Mutations in a minibinder modelled against a GIY-YIG domain protein

The binder covered a surface of a GIY-YIG domain-containing protein from Bacteroidota that was formed by short helices and neighbouring loops, with exposed aliphatic side chains among polar and basic ones. The 93-residue minibinder met it through its first two helices and the loop between them. All structures and binding outcomes described here were predicted by computation, and none was measured.

Target sequence: MRKTQELLAELEKYENKGRFQFRINDVLSLVCNIPIRKDYSGLYAFYSENKELVYVGISGREGSEGNIIHRKDGLRGRFLTGKQFGQRRSISLPIQMKLDGISTLEIHWFVTCGDNAKDIPRPIEKAIIEMFKLENNGKRPKWNKRD

Starting binder sequence: NDEEDEEKFEKLDVLIRVAISFIMEFLESNGAELTPELFYSFLDIIESHKKMKELKKEVKNGEKDITEEELEKIIKEVMDEKEEEIKKLIKKQ

The two are predicted to dock like this:
């Protein structure tokens, strides 16, 4: 079993989690089922219809005392209003999907910090990306840009 | 409140999706190859239009409850008014 898949499977331990599909002609905010909660931080992972991990992203950062600092609009707000490929995801995802020949994304999300969960998301994101690189000749997931 | 803000965001998001769909269909119908530069230039032409700016403001302020079909009609009108500019943009590719 690939170790990246094991790390991704460990995310299923979180109580607050979900998944949805995004097709090029979908309205992102209408298909997105991430809860409207400002006190939720966590991680989202995008998969192509071929089950390939194409992106990992997060909402929330670690404060100076190891505490969570939630995004103003929480996990949902960061996902919907965050920029990817230089533009808000509602604009950039359909374009990039078309360019890359992806017709459907499956998006998994996990509240890693919120309610009873207390895990800062960045170390989790880093572990997934680093393991992916180990298994893919040093390459990041297709949509994770380095710099 | 948060739910009212979410509804306004969703309406603006529908507008964006409709615009994206029209641009992609227009480029395909004209045999243009999709590139980010071409797409965003095309989108800028549409979004800069007076009718689009007014529509976006009305939706954002909650002053207008507009259907997807009405959005498509307005975007098509804007594209028709800007047809020469759009065709020039495509030919530069």
């Amino acid at each position: 079993m690939r170790k990246t898949q094991e790390l991704l499977a460990e995310l299923e331990k979180y109580e607050n989690k979900g998944r949805f599909q995004f097709r090029i002609n979908d309205v992102l905010s209408l298909v997105c089922n991430i809860p409207i909660r400002k006190d939720y931080s966590g991680l989202y992972a995008f998969y192509s219809e071929n089950k390939e991990l194409v992106y990992v992203g997060i909402s929330g950062r670690e404060g100076s005392e190891g505490n969570i600092i939630h995004r103003k609009d929480g996990l949902r707000g960061r996902f919907l209003t965050g920029k990817q490929f230089g533009q808000r995801r509602s604009i950039s995802l359909p374009i990039q999907m078309k360019l890359d020949g992806i017709s459907t994304l499956e998006i998994h999300w996990f509240v890693t910090c919120g309610d009873n969960a207390k895990d800062i998301p960045r170390p989790i994101e880093k572990a997934i990306i680093e393991m992916f690189k180990l298994e893919n000749n040093g390459k990041r997931p297709k949509w994770n840009k380095r710099d | 409140n948060d739910e009212e803000d979410e509804e306004k965001f969703e309406k603006l998001d529908v507008l964006i999706r409709v615009a994206i769909s029209f641009i992609m269909e227009f480029l395909e119908s004209n045999g243009a190859e999709l590139t980010p530069e071409l797409f965003y230039s095309f989108l800028d032409i549409i979004e800069s239009h007076k009718k689009m700016k007014e529509l976006k403001k009305e939706v954002k302020n909650g002053e207008k409850d507009i259907t997807e079909e009405e959005l498509e009609k307005i975007i098509k009108e804007v594209m028709d008014e800007k047809e020469e500019e759009i065709k020039k943009l495509i030919k530069k590719q």

Each mutant was made from the best design so far and compared with it.

(1) With M52V, the modelled interface improved. Binder position 52 lay in helix 3, and neither methionine nor valine made steady contact with the target there, so the contacts did not explain the gain. The mutation was carried forward.

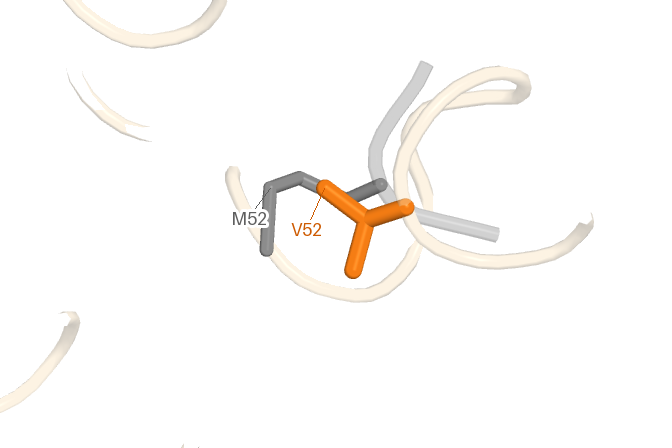
M52V, with the old side chain gray and the new one orange; target residues, blue in these close-ups, are too distant to appear here. These views use one predicted model apiece and draw its polar contacts as dashes; the text follows the consensus of the predictions, so the two can differ.

(2) E6K/D13Y sent computed binding sharply down, and no reliable bound arrangement emerged. In binder helix 1, Glu6 had rested against target Ile36 and formed a salt bridge with Arg76, while Asp13 had touched target Val27 and hydrogen-bonded to the backbone and side chain of Ser29. Lysine could have repelled the arginine, and tyrosine could have crowded the serine. Both mutations were discarded.

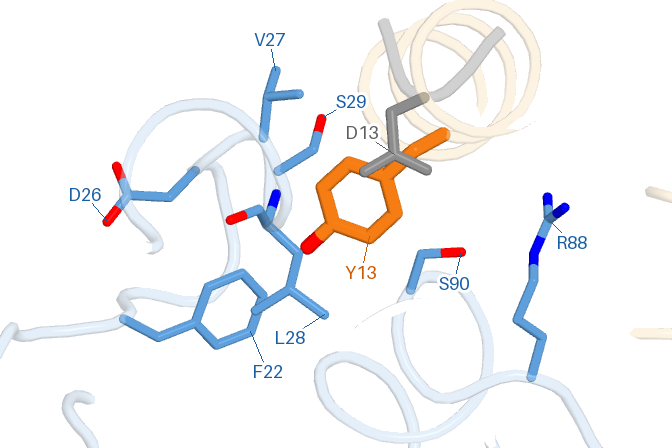
D13Y, overlaid on the earlier pose, with target Val27, Leu28, Ser29, Arg88 and Ser90.

(3) The modelled interface deteriorated severely with I20A/M24I/F39Y, which could not be placed with confidence. Binder Ile20 had lain against target Ile91 and Pro94, and binder Met24 and Phe39, from helices 1 and 2, had converged on target Ile95. Shrinking one side chain, branching another and adding a hydroxyl to the third may have disrupted this hydrophobic cluster, although their effects could not be separated.

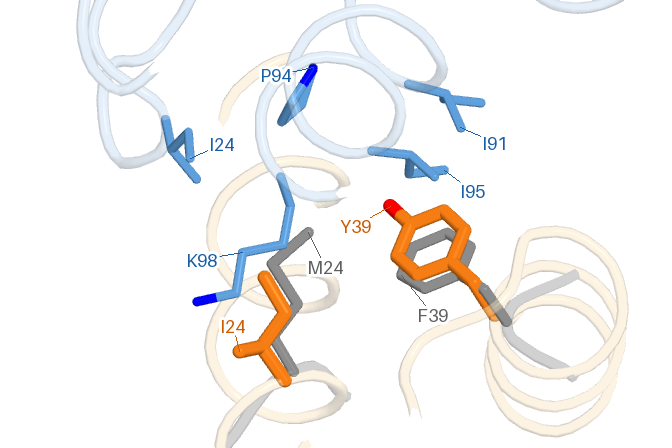
M24I and F39Y, overlaid on the earlier pose, with target Ile91, Pro94, Ile95 and Lys98.

(4) D13T/R17H lowered computed binding steeply and left the binder's position uncertain. Binder Asp13 had hydrogen-bonded to target Ser29, and binder Arg17, a helical turn away, had stretched along target Asn25 and Val27. Threonine lacks the carboxylate and histidine lacks arginine's reach, so either might have loosened the hold on this stretch of the target.

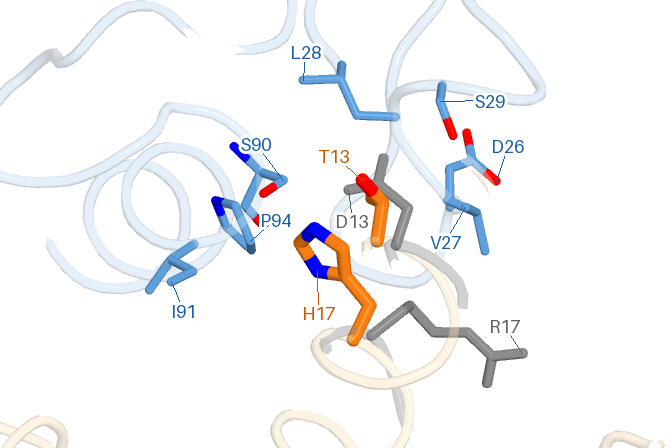
D13T and R17H, overlaid on the earlier pose, with target Asp26, Val27, Ser29 and Ser90.

(5) For E10R/I20E, the modelled interface deteriorated greatly, with no dependable docked structure. Binder Glu10 had contacted target Leu30, and binder Ile20 had covered target Ile91 and Pro94. A carboxylate against that nonpolar pair would probably be costly, as might a new positive charge near target Arg76. Neither mutation was kept.

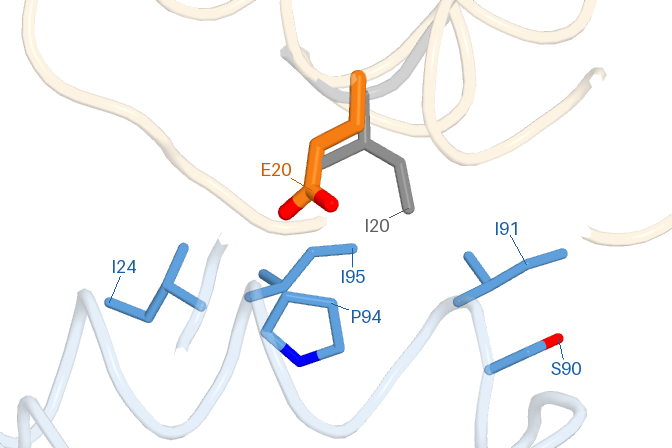
I20E, overlaid on the earlier pose, with target Ile91, Pro94 and Ile95.

(6) Computed binding went far down with E10Q/D13W, and the complex could not be modelled reliably. Glutamine roughly preserved the shape of binder Glu10, which had touched target Leu30. Tryptophan was the more drastic change, putting a large ring where binder Asp13 had bonded to target Ser29. It was the likelier cause, although it was not tested alone.

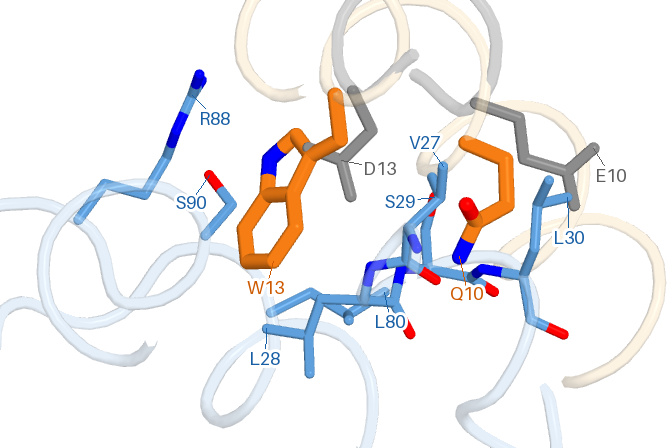
D13W and E10Q, overlaid on the earlier pose, with target Val27, Ser29, Leu30 and Arg88.

(7) I20M/L34Q made the modelled interface deteriorate markedly. Binder Met20 contacted target Ile95 in place of Ile91 and Pro94. In the binder's loop, Leu34 had nestled against target Lys98 and Leu99, which Gln34 only grazed. A new contact between binder Phe9 and target Arg88 did not compensate. Poorer hydrophobic packing at either mutated site could have been responsible.

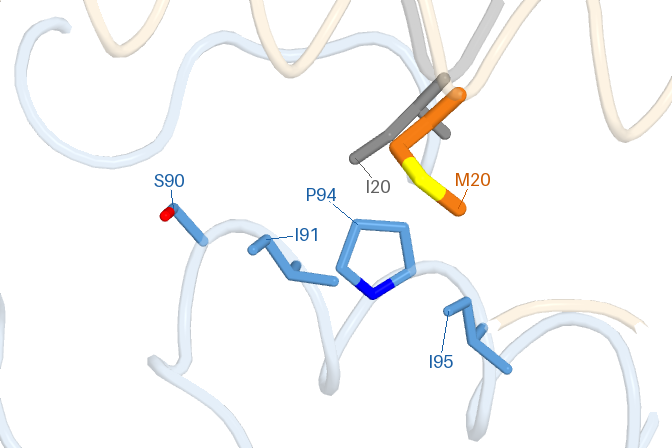
I20M with target Ser90, Ile91, Pro94 and Ile95.

(8) With P36G, computed binding went down. Pro36, at the start of binder helix 2, had leaned on target Leu99, which glycine scarcely reached. Binder Tyr40 also lost target Ile95, although binder Met24 gained target Lys98. The result suggested that this position needed side-chain carbons to cover Leu99, and proline was retained.

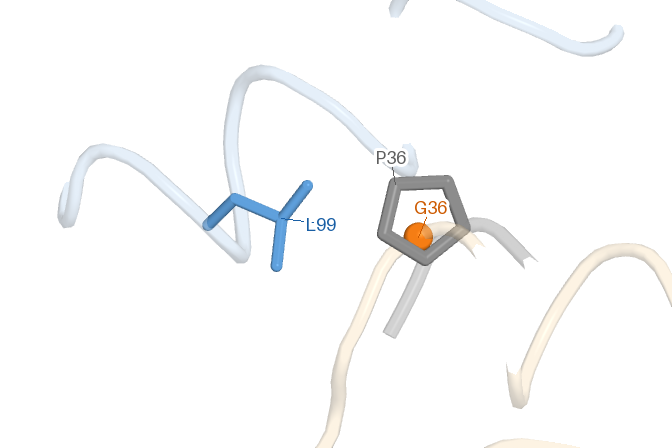
P36G beside target Leu99.

(9) D13L alone drove computed binding far down, leaving no trustworthy placement of the binder. Leucine resembles aspartate in size and branching but has no charge, and its side chain cannot accept the hydrogen bonds that binder Asp13 had made with target Ser29. Polar chemistry therefore appeared to matter here, and its loss could have sufficed to explain the earlier mutants that replaced Asp13.

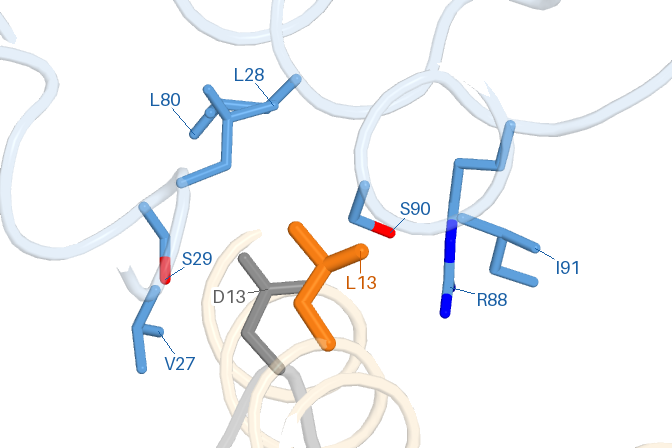
D13L, overlaid on the earlier pose, with target Val27, Ser29, Arg88 and Ser90.

(10) A large deterioration of the modelled interface followed E10L/F39W, whose binding geometry remained unresolved. Binder Glu10 had met target Leu30, and binder Phe39 had met target Ile95. Leucine seemed chemically compatible with Leu30, whereas tryptophan may have been too large for the space beside Ile95. The paired change left the cause open.

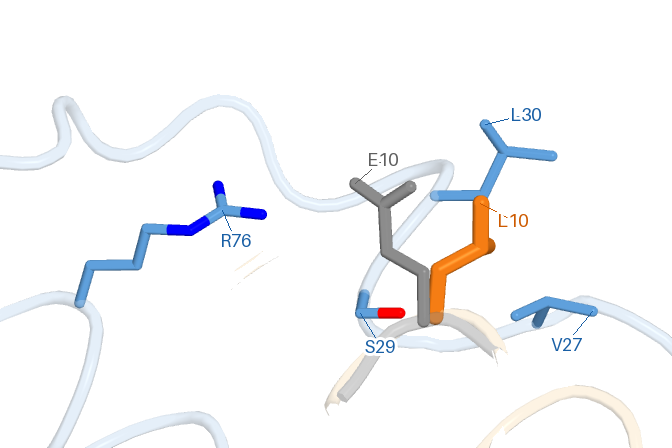
E10L with target Val27, Ser29, Leu30 and Arg76.

(11) F9I/V14I/S21Q raised computed binding, and all three helix 1 mutations were carried forward. Binder Phe9 had only brushed target Ser29, whereas Ile9 settled against target Thr81. Binder Ile14 kept valine's contact with target Val27, and Gln21 gave up serine's marginal one with target Asn25.

Elsewhere, binder Arg17 gained a hydrogen bond to the Asn25 backbone, and binder Glu6 and Ile16 gained packing against target Arg76 and Ser90, respectively. Binder Asp13 lost Val27, and binder Ile20 lost target Pro94. Helix 1 may have seated better, but no single mutation could be credited.

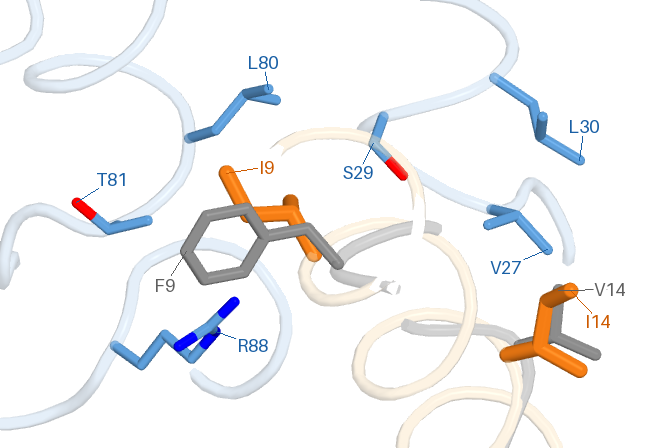
F9I and V14I with target Val27, Ser29, Leu80 and Thr81.

(12) The modelled interface deteriorated drastically with D2R/D13E/L43A, for which no credible complex was obtained. Binder Asp2 had touched target Ile36 and paired with Lys38, and binder Leu43 had covered target Ile91. Binder Asp13 had by then been hydrogen-bonding to target Ser29 and Ser90 and forming a salt bridge with Arg88. Glutamate's extra length may have misplaced that carboxylate, but the charge reversal or the smaller alanine could also have been responsible.

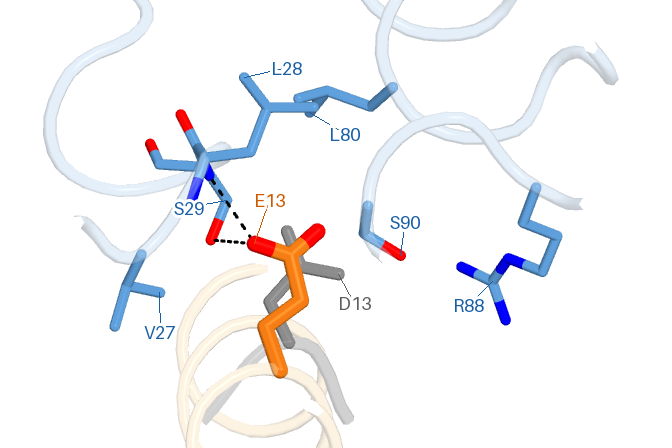
D13E with target Ser29, Arg88 and Ser90.

(13) Computed binding fell with Y40T. In binder helix 2, Tyr40 had spanned target Gln87 and Ile91, whereas threonine made only a glancing contact with Gln87. Binder Met24 also lost target Ile95. The large aromatic ring was probably needed to reach across this patch, so tyrosine stayed.

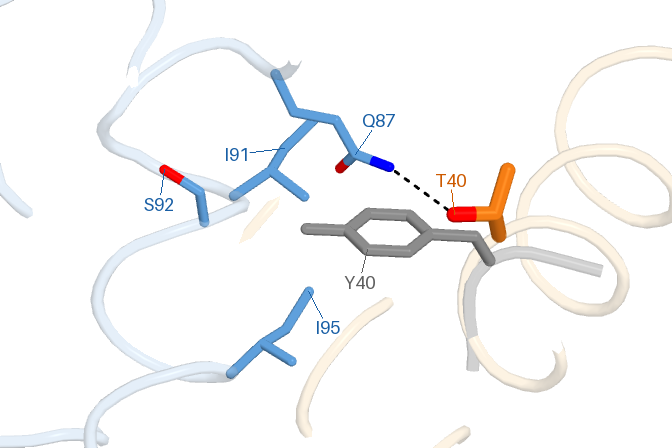
Y40T with target Gln87, Ile91, Ser92 and Ile95.

(14) I20H/F39Y/Y40H caused the modelled interface to deteriorate heavily. Binder His20 moved from target Ile91 to target Ile24 and Pro94, while binder His40 kept target Gln87 but also released Ile91. Binder Tyr39 still touched target Ile95, which binder Met24 lost. Uncovering Ile91 from two sides with more polar rings was a plausible cause, and the set was discarded.

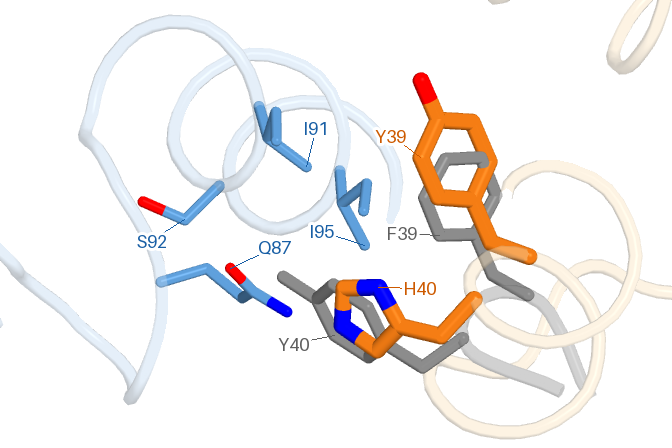
Y40H and F39Y with target Gln87, Ile91 and Ile95.

(15) With E10I/I16F, computed binding went up, and both mutations were carried forward. Binder Ile10 kept the contact with target Leu30, now through a nonpolar side chain. Binder Phe16 retained target Ile91 and exchanged Ser90 for Arg88, where an aromatic ring could pack favorably along the arginine. Binder Glu6 and Asp13 lost packing against target Arg76 and Ser29, respectively, but kept their polar bonds. Either mutation could have supplied the gain. The result also showed that position 10 could do without its charge.

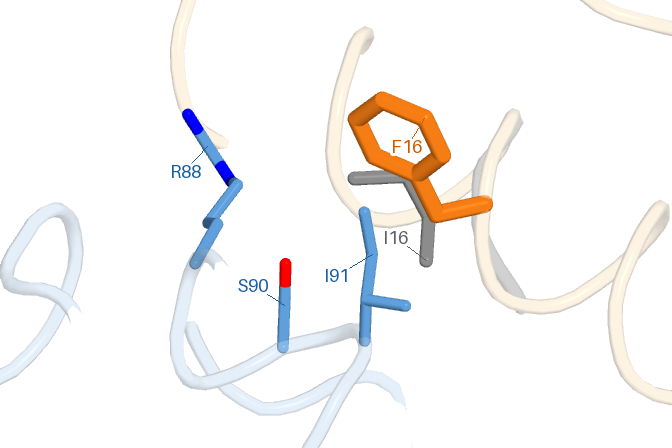
I16F with target Arg88, Ser90 and Ile91.

(16) P36R left the modelled interface about as good as before. Binder Arg36 preserved proline's contact with target Leu99 and added a hydrogen bond to target Gln96, while binder Asp2 gained contact with target Ile36. Taken with the glycine mutant, this suggested that covering Leu99 mattered more than the proline ring itself. The extra bond brought no evident benefit, and the mutation was not adopted.

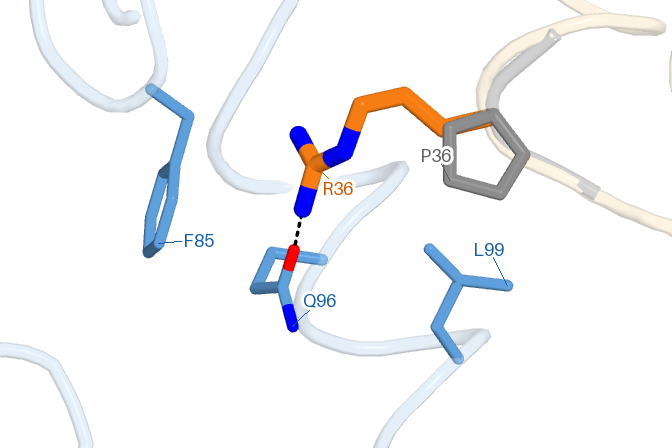
P36R with target Phe85, Gln96 and Leu99.

(17) Computed binding was essentially unchanged by E37K. Neither glutamate nor lysine at this position in binder helix 2 steadily touched the target, which probably explained why the charge reversal was tolerated. Glutamate was kept.

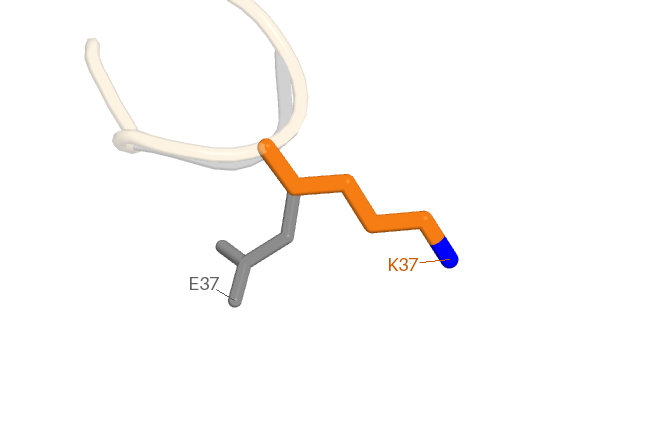
E37K, with no target residue near enough to be drawn.

(18) After D2A/E6Q/R17K, the modelled interface held roughly level. Binder Ala2 gave up the salt bridge to target Lys38 and only skimmed target Ile36. Binder Gln6 stayed against Ile36 and replaced the salt bridge to target Arg76 with a hydrogen bond and packing. Binder Lys17 remained along target Asn25 and Val27 without the backbone hydrogen bond, and binder Asp5 came near the like-charged target Asp73. The lost bonds appeared dispensable or offset, but the set was not adopted.

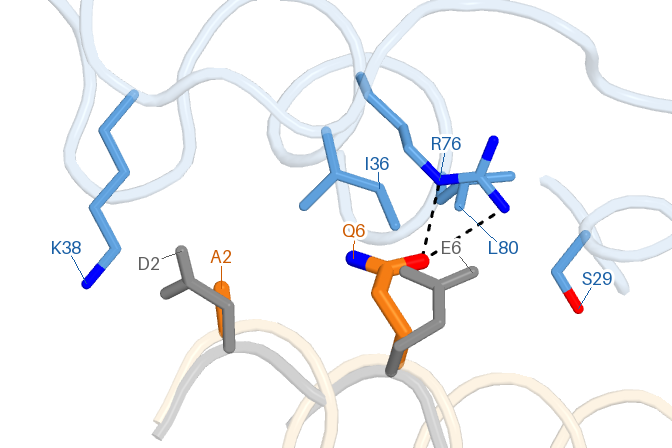
E6Q and D2A with target Ile36, Lys38 and Arg76.

The best design overall was mutant 15, carrying F9I/E10I/V14I/I16F/S21Q/M52V. Its computed binding was far above that of the starting design, and its interface was predicted with confidence.

Final binder sequence: NDEEDEEKIIKLDILFRVAIQFIMEFLESNGAELTPELFYSFLDIIESHKKVKELKKEVKNGEKDITEEELEKIIKEVMDEKEEEIKKLIKKQ

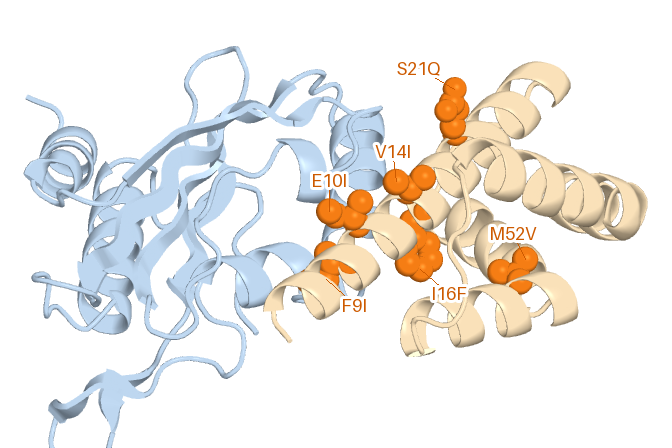
The final complex, with the target pale blue, the binder pale orange and side chains that differ from the start as orange spheres.

The predictions favored a short carboxylate at binder position 13, where aspartate engaged target Ser29, Ser90 and Arg88. Every mutant that replaced it had much lower computed binding, although only leucine was tested alone. Around it, they favored isoleucines at binder positions 9, 10 and 14, facing target Leu80 and Thr81, Leu30, and Val27, respectively, and Phe16 against target Arg88 and Ile91. These residues were supported as groups rather than individually.

They also favored continuous hydrophobic cover of target Ile91, Ile95 and Leu99, supplied by binder Ile20, Met24, Leu34, Pro36, Phe39, Tyr40 and Leu43. Position 40 appeared to need a large ring, and position 36 a side chain able to reach Leu99. The polar contacts of binder positions 2, 6 and 17 tolerated a set of mild changes. The predictions argued against removing Asp13 or shortening the side chains at 36 and 40 and, less conclusively, against adding polarity or excess bulk to the hydrophobic cluster or placing positive charge opposite target Lys38 and Arg76.